Editing a minibinder against a Burkholderiales tail tube protein

The starting design is a 67-residue minibinder, two helices joined by a loop, that lays its first helix along the tail tube protein from Burkholderiales. All structures and binding outcomes here are computational estimates, and none has been measured.

Target sequence: MADPIFWTNVGVDVQTALSPSIALSAVSKAAVGEATYTGSVNPAAGDYIVMSSQGMNEIDARVFRITGLDTATKKFLLDSEDTRDYQTFIGGSFQIITFGASMRTAQTIDTSGGDPEYTDVTTIHDQVRKRAPTVVSPMSMSMTNLFDLSDPAFIELNKAHKSKTKRAIRLRFGTGARMLLTGYASAAGVPTGQAQGVVQTKISIEAQNLPTVLSS

Starting binder: SKELKQMLKDELIEAGLFYIVHKQFYDNPAYAGDGEQGRKRRKRAKKKMKMYERKMRRLRRQLKKLQ

Backbone model:
């Protein structure tokens, strides 16, 4: 059983907006992956992005911080991401993340959600059931706390839960270390129509792909 | 000192974050894909996972000594 790692002073930043997609023409296989983008819109140094990738599946649906931005050559680095063993990039895009809502405290990260699963491929007539290995269950993160209903991050996670939409999440540890992911949130038991107050509940986030860790 | 103890706690947390990600990759073959390339990716993840596990053990021992 893995020891719990994250207990105090964890900042939780929640995506409130994404830019329009910016197309990528390349992502290198290197000690630090280098992306080349196209078009007239540039990111800014230090931006966080959500990646959409075909071919190089290891970066798809993941969040990265960009470094080494060169707008003249339209290139940037995927901070701390060694891509040497990754599959060949075929095509993709990224979106710049606005982390417009924040709260503090995440008490537990549960790492048990990584076992292989089989996807049932039964057709509409279901005469023969076939099984194929599915993508591994994503890592889940759980936050159990007394949540202030007026906290912008809680509000945004609740919106994502109700609309069944993904959010990019940035966890900030006291060290300066960061964990970045995209995922679906679930929240239980929030009273309808109440704009203020505190509720004891659990919010779970299931990562869509492997989280990205940035050192301090 | 308090500063040294806090620095070791910070390093332990960071090592744990990297451990978790490499362990997830290793434990879940679908991330690595099929064939020889997939096996190589899983072996690399195992090496990284073990490296961070050893680092965590070392940091825990150092913290215990400062107590």
């Amino acid at each position: 059983m893995a020891d719990p790692i994250f207990w105090t002073n964890v900042g939780v930043d929640v995506q409130t907006a994404l830019s329009p997609s910016i197309a990528l023409s390349a992502v290198s296989k290197a000690a630090v992956g280098e992306a080349t983008y196209t078009g007239s819109v540039n990111p800014a140094a230090g931006d966080y992005i959500v990646m959409s990738s075909q071919g190089m599946n290891e970066i798809d649906a993941r969040v990265f911080r960009i470094t080494g931005l060169d707008t003249a050559t339209k290139k940037f680095l995927l901070d701390s991401e060694d891509t040497r063993d990754y599959q060949t990039f075929i095509g993709g895009s990224f979106q710049i993340i606005t982390f417009g809502a924040s709260m503090r405290t995440a008490q537990t990260i549960d790492t048990s959600g990584g076992d292989p699963e089989y996807t049932d491929v039964t057709t509409i007539h279901d005469q023969v059931r076939k099984r194929a290995p599915t993508v591994v269950s994503p890592m889940s993160m759980s936050m159990t706390n007394l949540f202030d209903l007026s906290d912008p991050a809680f509000i945004e996670l609740n919106k994502a839960h109700k609309s069944k939409t993904k959010r990019a999440i940035r966890l900030r540890f006291g060290t300066g270390a960061r964990m970045l992911l995209t995922g679906y949130a679930s929240a239980a038991g929030v009273p309808t129509g109440q704009a203020q107050g505190v509720v004891q509940t659990k919010i779970s986030i299931e990562a869509q792909n492997l989280p990205t860790v940035l050192s301090s | 000192s308090k500063e040294l103890k806090q620095m070791l706690k910070d390093e332990l947390i960071e090592a744990g974050l990297f451990y978790i990600v490499h362990k997830q990759f290793y434990d879940n073959p679908a991330y690595a894909g099929d064939g020889e390339q997939g096996r190589k990716r899983r072996k690399r993840a195992k090496k990284k996972m073990k490296m961070y596990e050893r680092k965590m053990r070392r940091l825990r021992r150092q913290l215990k000594k400062l107590q």

On binder helix 1, Ile13, Leu17, Phe18, Ile20 and Phe25 cover a largely hydrophobic target surface that includes Ile5, Phe6, Phe173, Leu210 and Val213. The binder's loop rests around target Val136. From helix 2, Arg41, Arg44 and Arg60 form salt bridges with the target's Glu58, Asp85 and Asp3, respectively. Each trial edits the best design so far, called the reference, and is compared with it.

1. I13N puts a polar amide in place of an isoleucine that lies against target Phe6, Phe173 and Thr175. For binding to the target, the edit is predicted to be strongly detrimental, and it is dropped. The variant has no reliable placement, which suggests that this arrangement of the helix depends on hydrophobic contact at position 13.

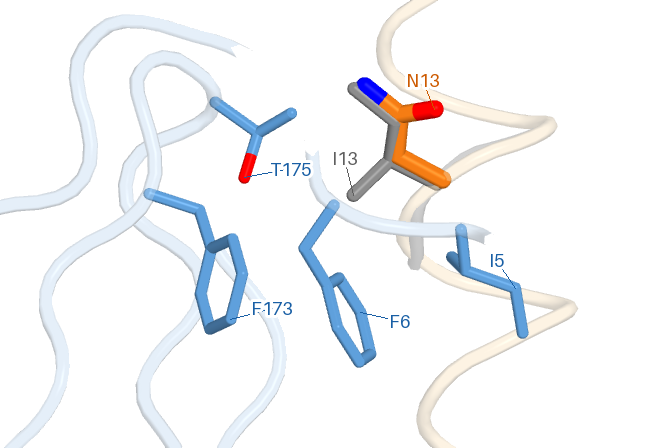
I13N overlaid on the earlier pose, with the old side chain gray, the new one orange, and target Ile5, Phe6, Phe173 and Thr175 blue. The close-ups each come from a single predicted structure, whose polar contacts are dashed; the text follows the consensus of the predictions, so the two can differ.

2. L17A trims a leucine that touches target Phe173 and Val213. In the model, this appears to leave the binder better at binding, and the variant becomes the reference. Ala17 meets target Trp7 and Phe173, and the binder shifts: its Asp10 gains a hydrogen bond to target Asn9, while its Glu14 gives up contact with Ser215. A methyl group probably lets the helix settle in a way that leucine obstructs.

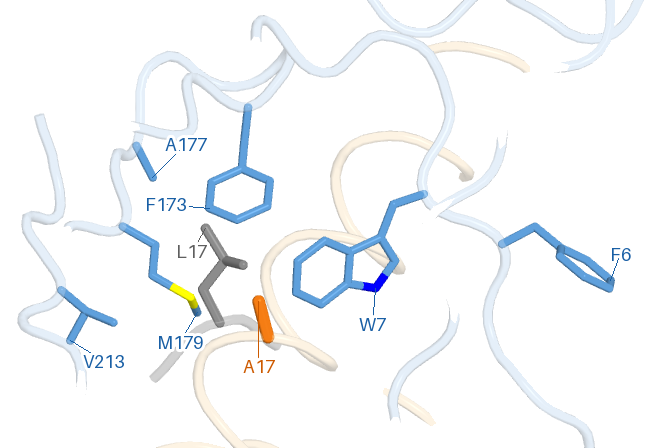
L17A among target Trp7, Phe173, Met179 and Val213.

3. E14Q removes the charge from a glutamate that hydrogen-bonds to target Thr175 and leans on Ala177. Predicted affinity moves sharply downward, so Glu14 stays. No dependable pose emerges. Glutamine is nearly the same size, so the likely requirement is the carboxylate, a stronger hydrogen-bond acceptor than an amide.

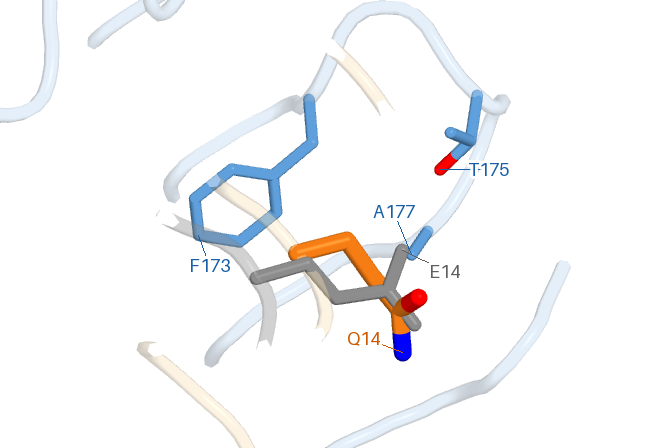
E14Q beside target Phe173, Thr175 and Ala177.

4. D27Q, at the end of helix 1, replaces an aspartate that forms a salt bridge with target Lys130. Modelled binding is worse than that of the reference, and the edit is discarded. Gln27 only grazes target Asp115 and Pro116, and binder Gln24 loses its hydrogen bond to the backbone of target Ser137. Losing the charge pair plausibly loosens this end of the helix.

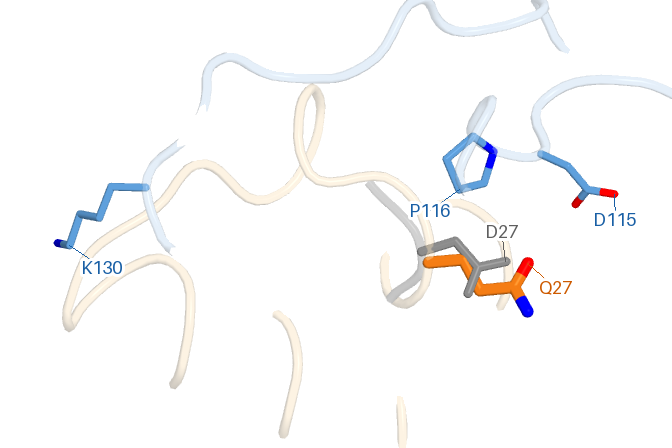
D27Q with target Asp115, Pro116 and Lys130.

5. D10T changes an aspartate that hydrogen-bonds to target Asn9 and sits against Gly174. The edit is computed to be highly detrimental to binding and is not kept. The binder cannot be placed with confidence. Threonine may fail to reproduce the bond to Asn9, and its branching near the backbone is also a poor fit for a helix.

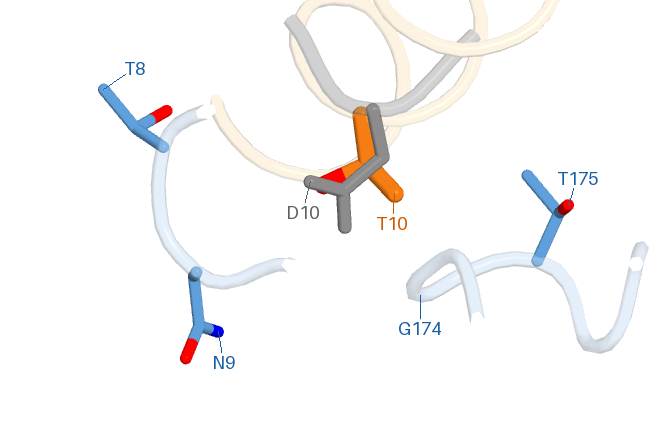
D10T near target Asn9, Gly174 and Thr175.

6. F25Y adds a hydroxyl to a ring resting on target Leu210. In the model, the binder appears worse at binding, so the reference stands. Tyr25 still touches Leu210, but binder Gln24 loses its hold on target Ser137 and Leu210. Accommodating the hydroxyl may disturb the neighbouring residue even though the ring's own contact survives.

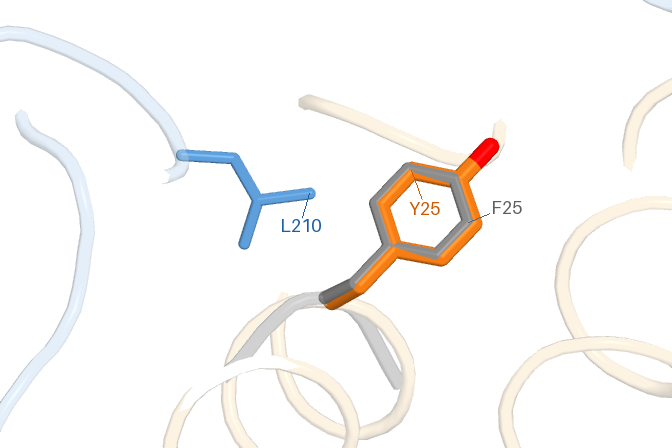
F25Y at target Leu210, with the old binder overlaid on the new pose.

7. N28S shortens a loop asparagine that lies on target Val136. Expected affinity moves downward, and Asn28 is retained. Ser28 merely brushes target Ser137, the pose changes, and binder Val21 comes off target Leu210. Serine is probably too short to brace the loop against Val136.

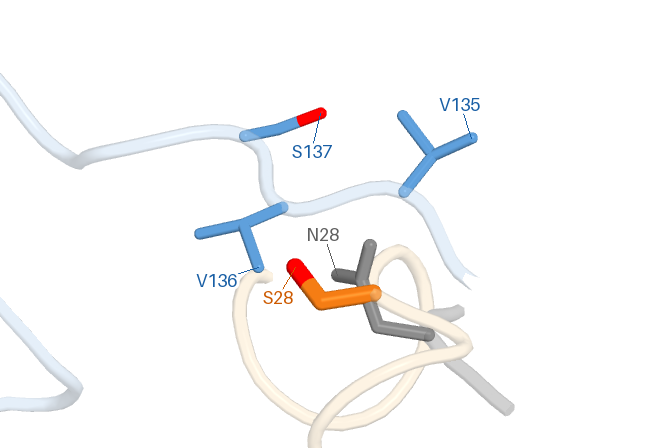
N28S alongside target Val135, Val136 and Ser137.

8. A30V enlarges another loop residue in contact with target Val136. Predicted binding is poorer than that of the reference, so Ala30 stays. Val30 finds no lasting partner, and binder Phe18 loses contact with target Ala177. The branched side chain may not suit the loop's shape, leaving its extra hydrophobic surface unused.

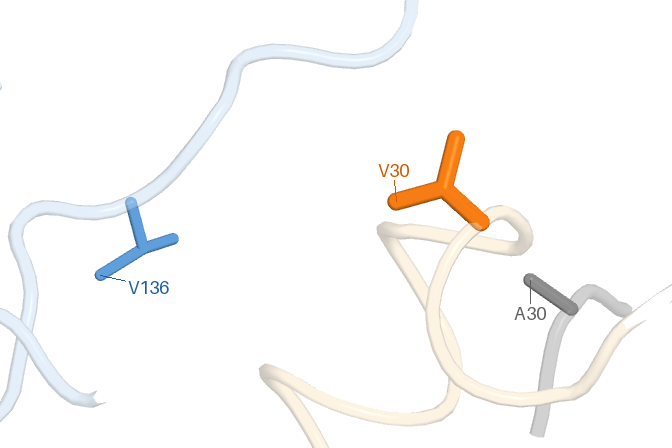
A30V next to target Val136.

9. I13N is now made in the Ala17 background, where Ile13 touches target Trp7, Thr8 and Phe173. The edit is predicted to be beneficial for binding and is carried forward. Asn13 stays against Trp7 and Phe173, hydrogen-bonds to the backbone of Thr8, and bonds to Trp7 through its own backbone. The pose shifts, and binder Glu14 gains hydrogen bonds to target Ser216. Only L17A separates this variant from that of trial 1, so the smaller residue at 17 probably brings the amide within reach of partners that repay its burial.

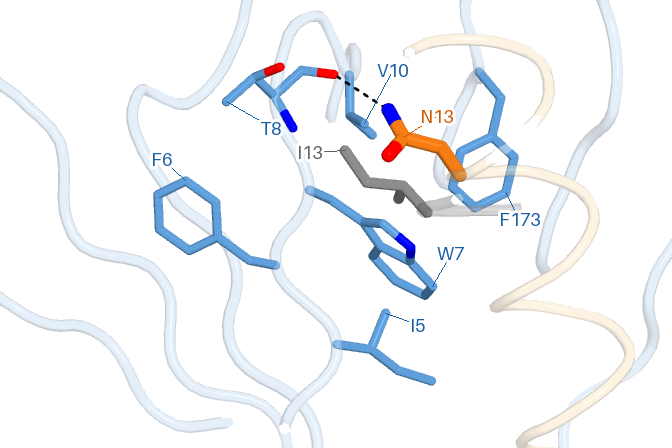
I13N among target Phe6, Trp7, Thr8 and Phe173.

10. D10L+E11I+F18Y+Y19Q alters helix 1, where Asp10 bonds to target Asn9, Glu11 touches Thr175, Phe18 covers Val213 and Ser215, and Tyr19 meets Ile5. In the model, the set appears to leave the binder far worse at binding, and it is rejected. There is no trustworthy pose to inspect. Losing Asp10 is a reasonable suspect given trial 5, but no single edit can be blamed.

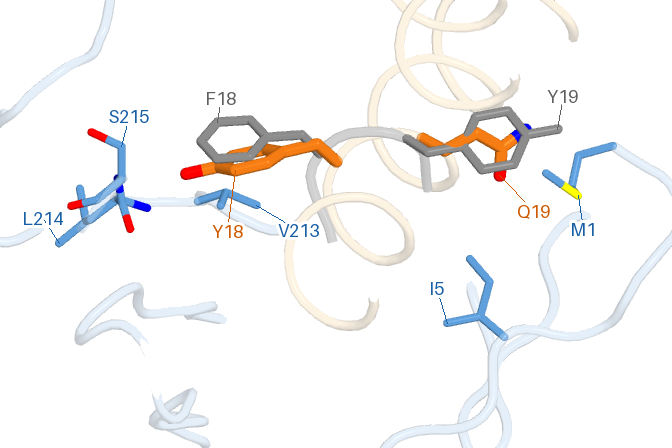
F18Y+Y19Q overlaid on the earlier pose, with target Met1, Ile5, Val213 and Ser215.

11. V21H puts an imidazole where valine nestles against target Pro211 and Val213. Computed affinity falls steeply, and Val21 is kept. His21 still touches Val213 and makes a hydrogen bond to the backbone of Pro211, but binder Glu14 and Gln24 lose their bonds to target Ser216 and Ser137. The larger, more polar ring seems to gain a local bond at the expense of those on either side.

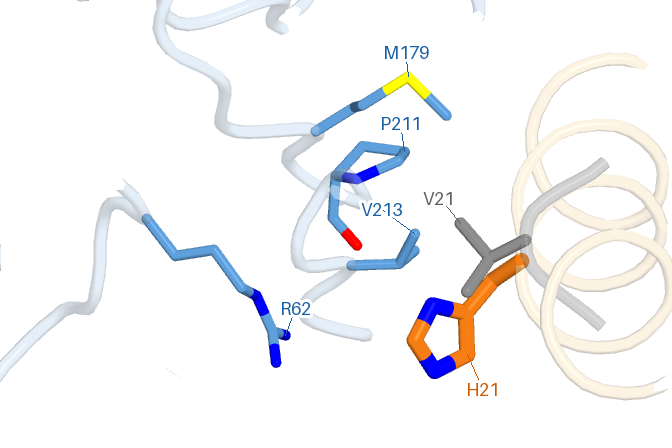
V21H with target Arg62, Met179, Pro211 and Val213.

12. F25I+R41K+K47R+L63I spans both helices. Phe25 rests on target Leu210 and Arg41 engages target Glu58 and Asp85, while Lys47 and Leu63 have no regular contact with the target. Predicted binding is better than that of the reference, and all four edits are adopted. Ile25 and Lys41 keep their predecessors' contacts, and Arg47 and Ile63 remain off the interface. Binder Glu14 and Tyr31 add packing against target Ser216 and Asn209, while Arg60 loses its salt bridge to target Asp3. These contacts do not reveal which edit helps.

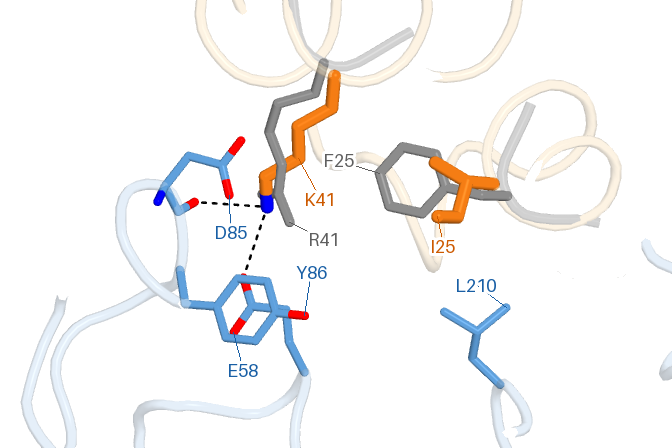
F25I+R41K with target Glu58, Asp85, Tyr86 and Leu210.

13. E11A cuts back a glutamate that only skims target Thr175. For binding, the edit is predicted to be neutral, so the reference keeps Glu11. Alanine makes similarly faint contact, suggesting that this carboxylate contributes little, unlike those at binder positions 10 and 14.

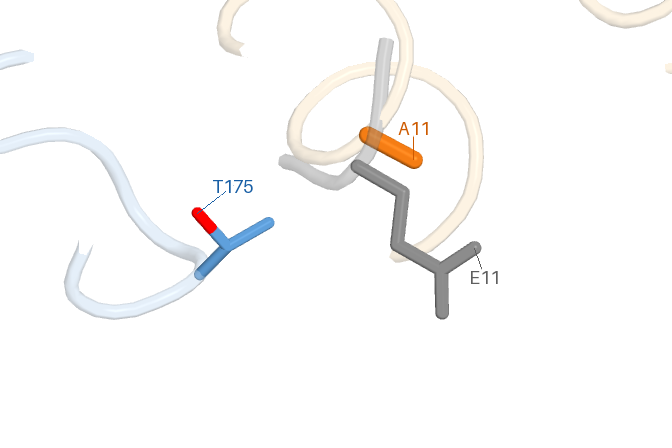
E11A beside target Thr175.

14. V21I adds a carbon to a valine now touching target Leu210, Pro211 and Val213. In the model, the binder appears no better or worse at binding, and the edit is not adopted. Isoleucine keeps the same partners. Together with trial 11, this suggests that the site accepts a little extra aliphatic bulk much more readily than a polar ring.

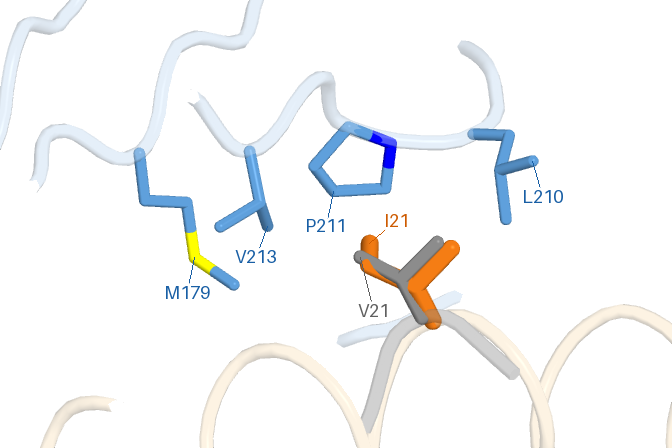
V21I among target Met179, Leu210, Pro211 and Val213.

15. D27I replaces an aspartate that, in this reference, has only glancing contact with target Gly114 and Asp115. Predicted affinity hardly moves, and Asp27 remains. Ile27 settles on Gly114, while binder Gln24 loses contacts with target Ser137 and Leu210. The contrast with trial 4 may arise because the salt bridge to Lys130 is already absent, leaving less to lose.

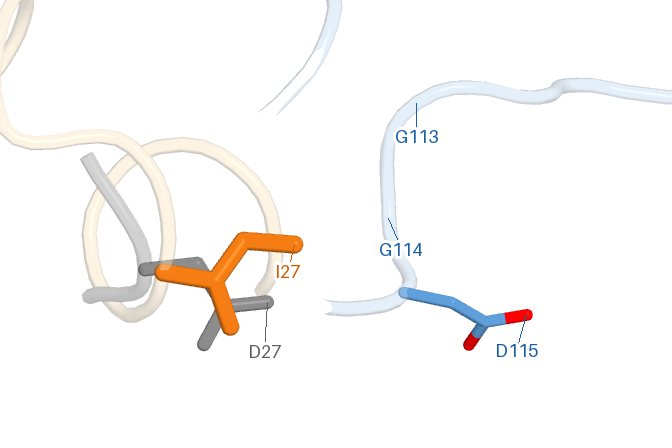
D27I near target Gly113, Gly114 and Asp115.

16. E11K+A17G+Q24T+I25M runs along helix 1. Glu11 skims target Thr175, Ala17 fits against Trp7, Phe173 and Val213, Gln24 reaches Ser137, Met139 and Leu210, and Ile25 also meets Leu210. Modelled binding is far worse than that of the reference, and the set is dropped. Lys11 lies on Thr175 and Met25 on Leu210, but Gly17 scarcely reaches the target and Thr24 retains only Leu210. Binder Glu14 also lets go of target Ser216. Glycine may leave a gap and weaken the helix, and threonine may be too short, though their effects cannot be separated.

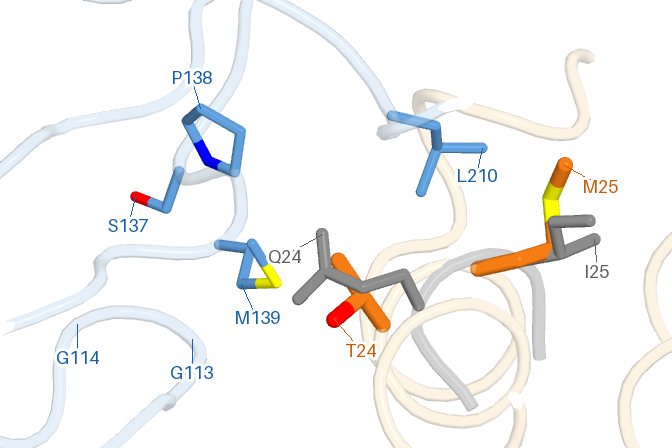
Q24T+I25M with target Ser137, Met139 and Leu210.

17. F18L exchanges a ring lying over target Val213 and Ser215 for an aliphatic side chain. The edit is computed to be neutral for binding, so Phe18 stays. Leu18 keeps only Val213, while binder Ala17 and Asn28 lose their packing on target Val213 and Val136. Hydrophobic contact seems sufficient here without an aromatic ring.

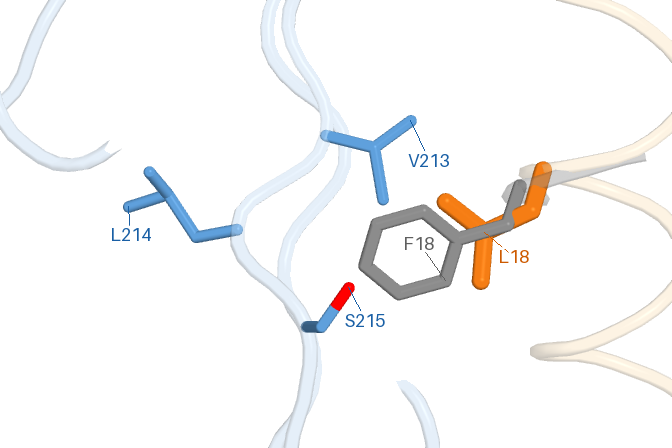
F18L alongside target Val213, Leu214 and Ser215.

The best design overall is the one from trial 12, carrying I13N+L17A+F25I+R41K+K47R+L63I. It is predicted to bind far better than the starting design, and its interface is modelled with confidence.

Final binder: SKELKQMLKDELNEAGAFYIVHKQIYDNPAYAGDGEQGRKKRKRAKRKMKMYERKMRRLRRQIKKLQ

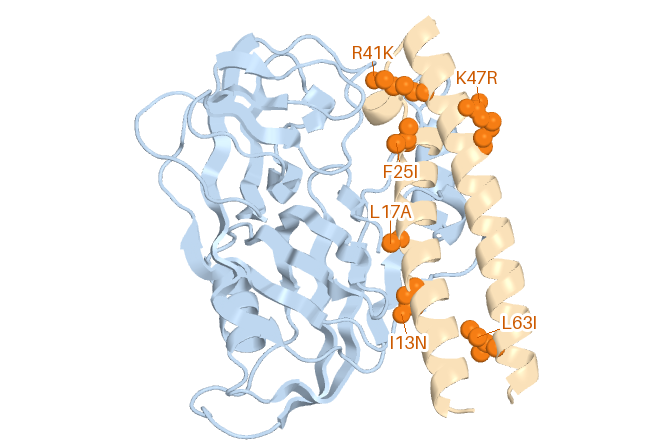
The final complex, with the target pale blue, the binder pale orange, and side chains that differ from the start as orange spheres.

Against this target, the predictions favor a closely seated first helix. Binder position 17 does best as alanine against target Trp7 and Phe173, and asparagine at 13 helps only once that alanine is present. Binder Asp10 and Glu14 supply carboxylates for hydrogen bonds to target Asn9, Thr175 and Ser216. The target patch from Leu210 to Val213 suits nonpolar side chains: phenylalanine or leucine at 18, valine or isoleucine at 21, and isoleucine or phenylalanine at 25. The best design also keeps Gln24 reaching the backbone of target Ser137, Asn28 and Ala30 in the loop, and positive charges at 41 and 44 facing target Glu58 and Asp85, although no trial removes those charges. Positions 11 and 27 show some tolerance in the final background.

The predictions argue against replacing the acids at 10 and 14, and against histidine at 21, tyrosine at 25, serine at 28 or valine at 30. Glycine at 17 and threonine at 24 are suspect too, but are tested only together with other edits.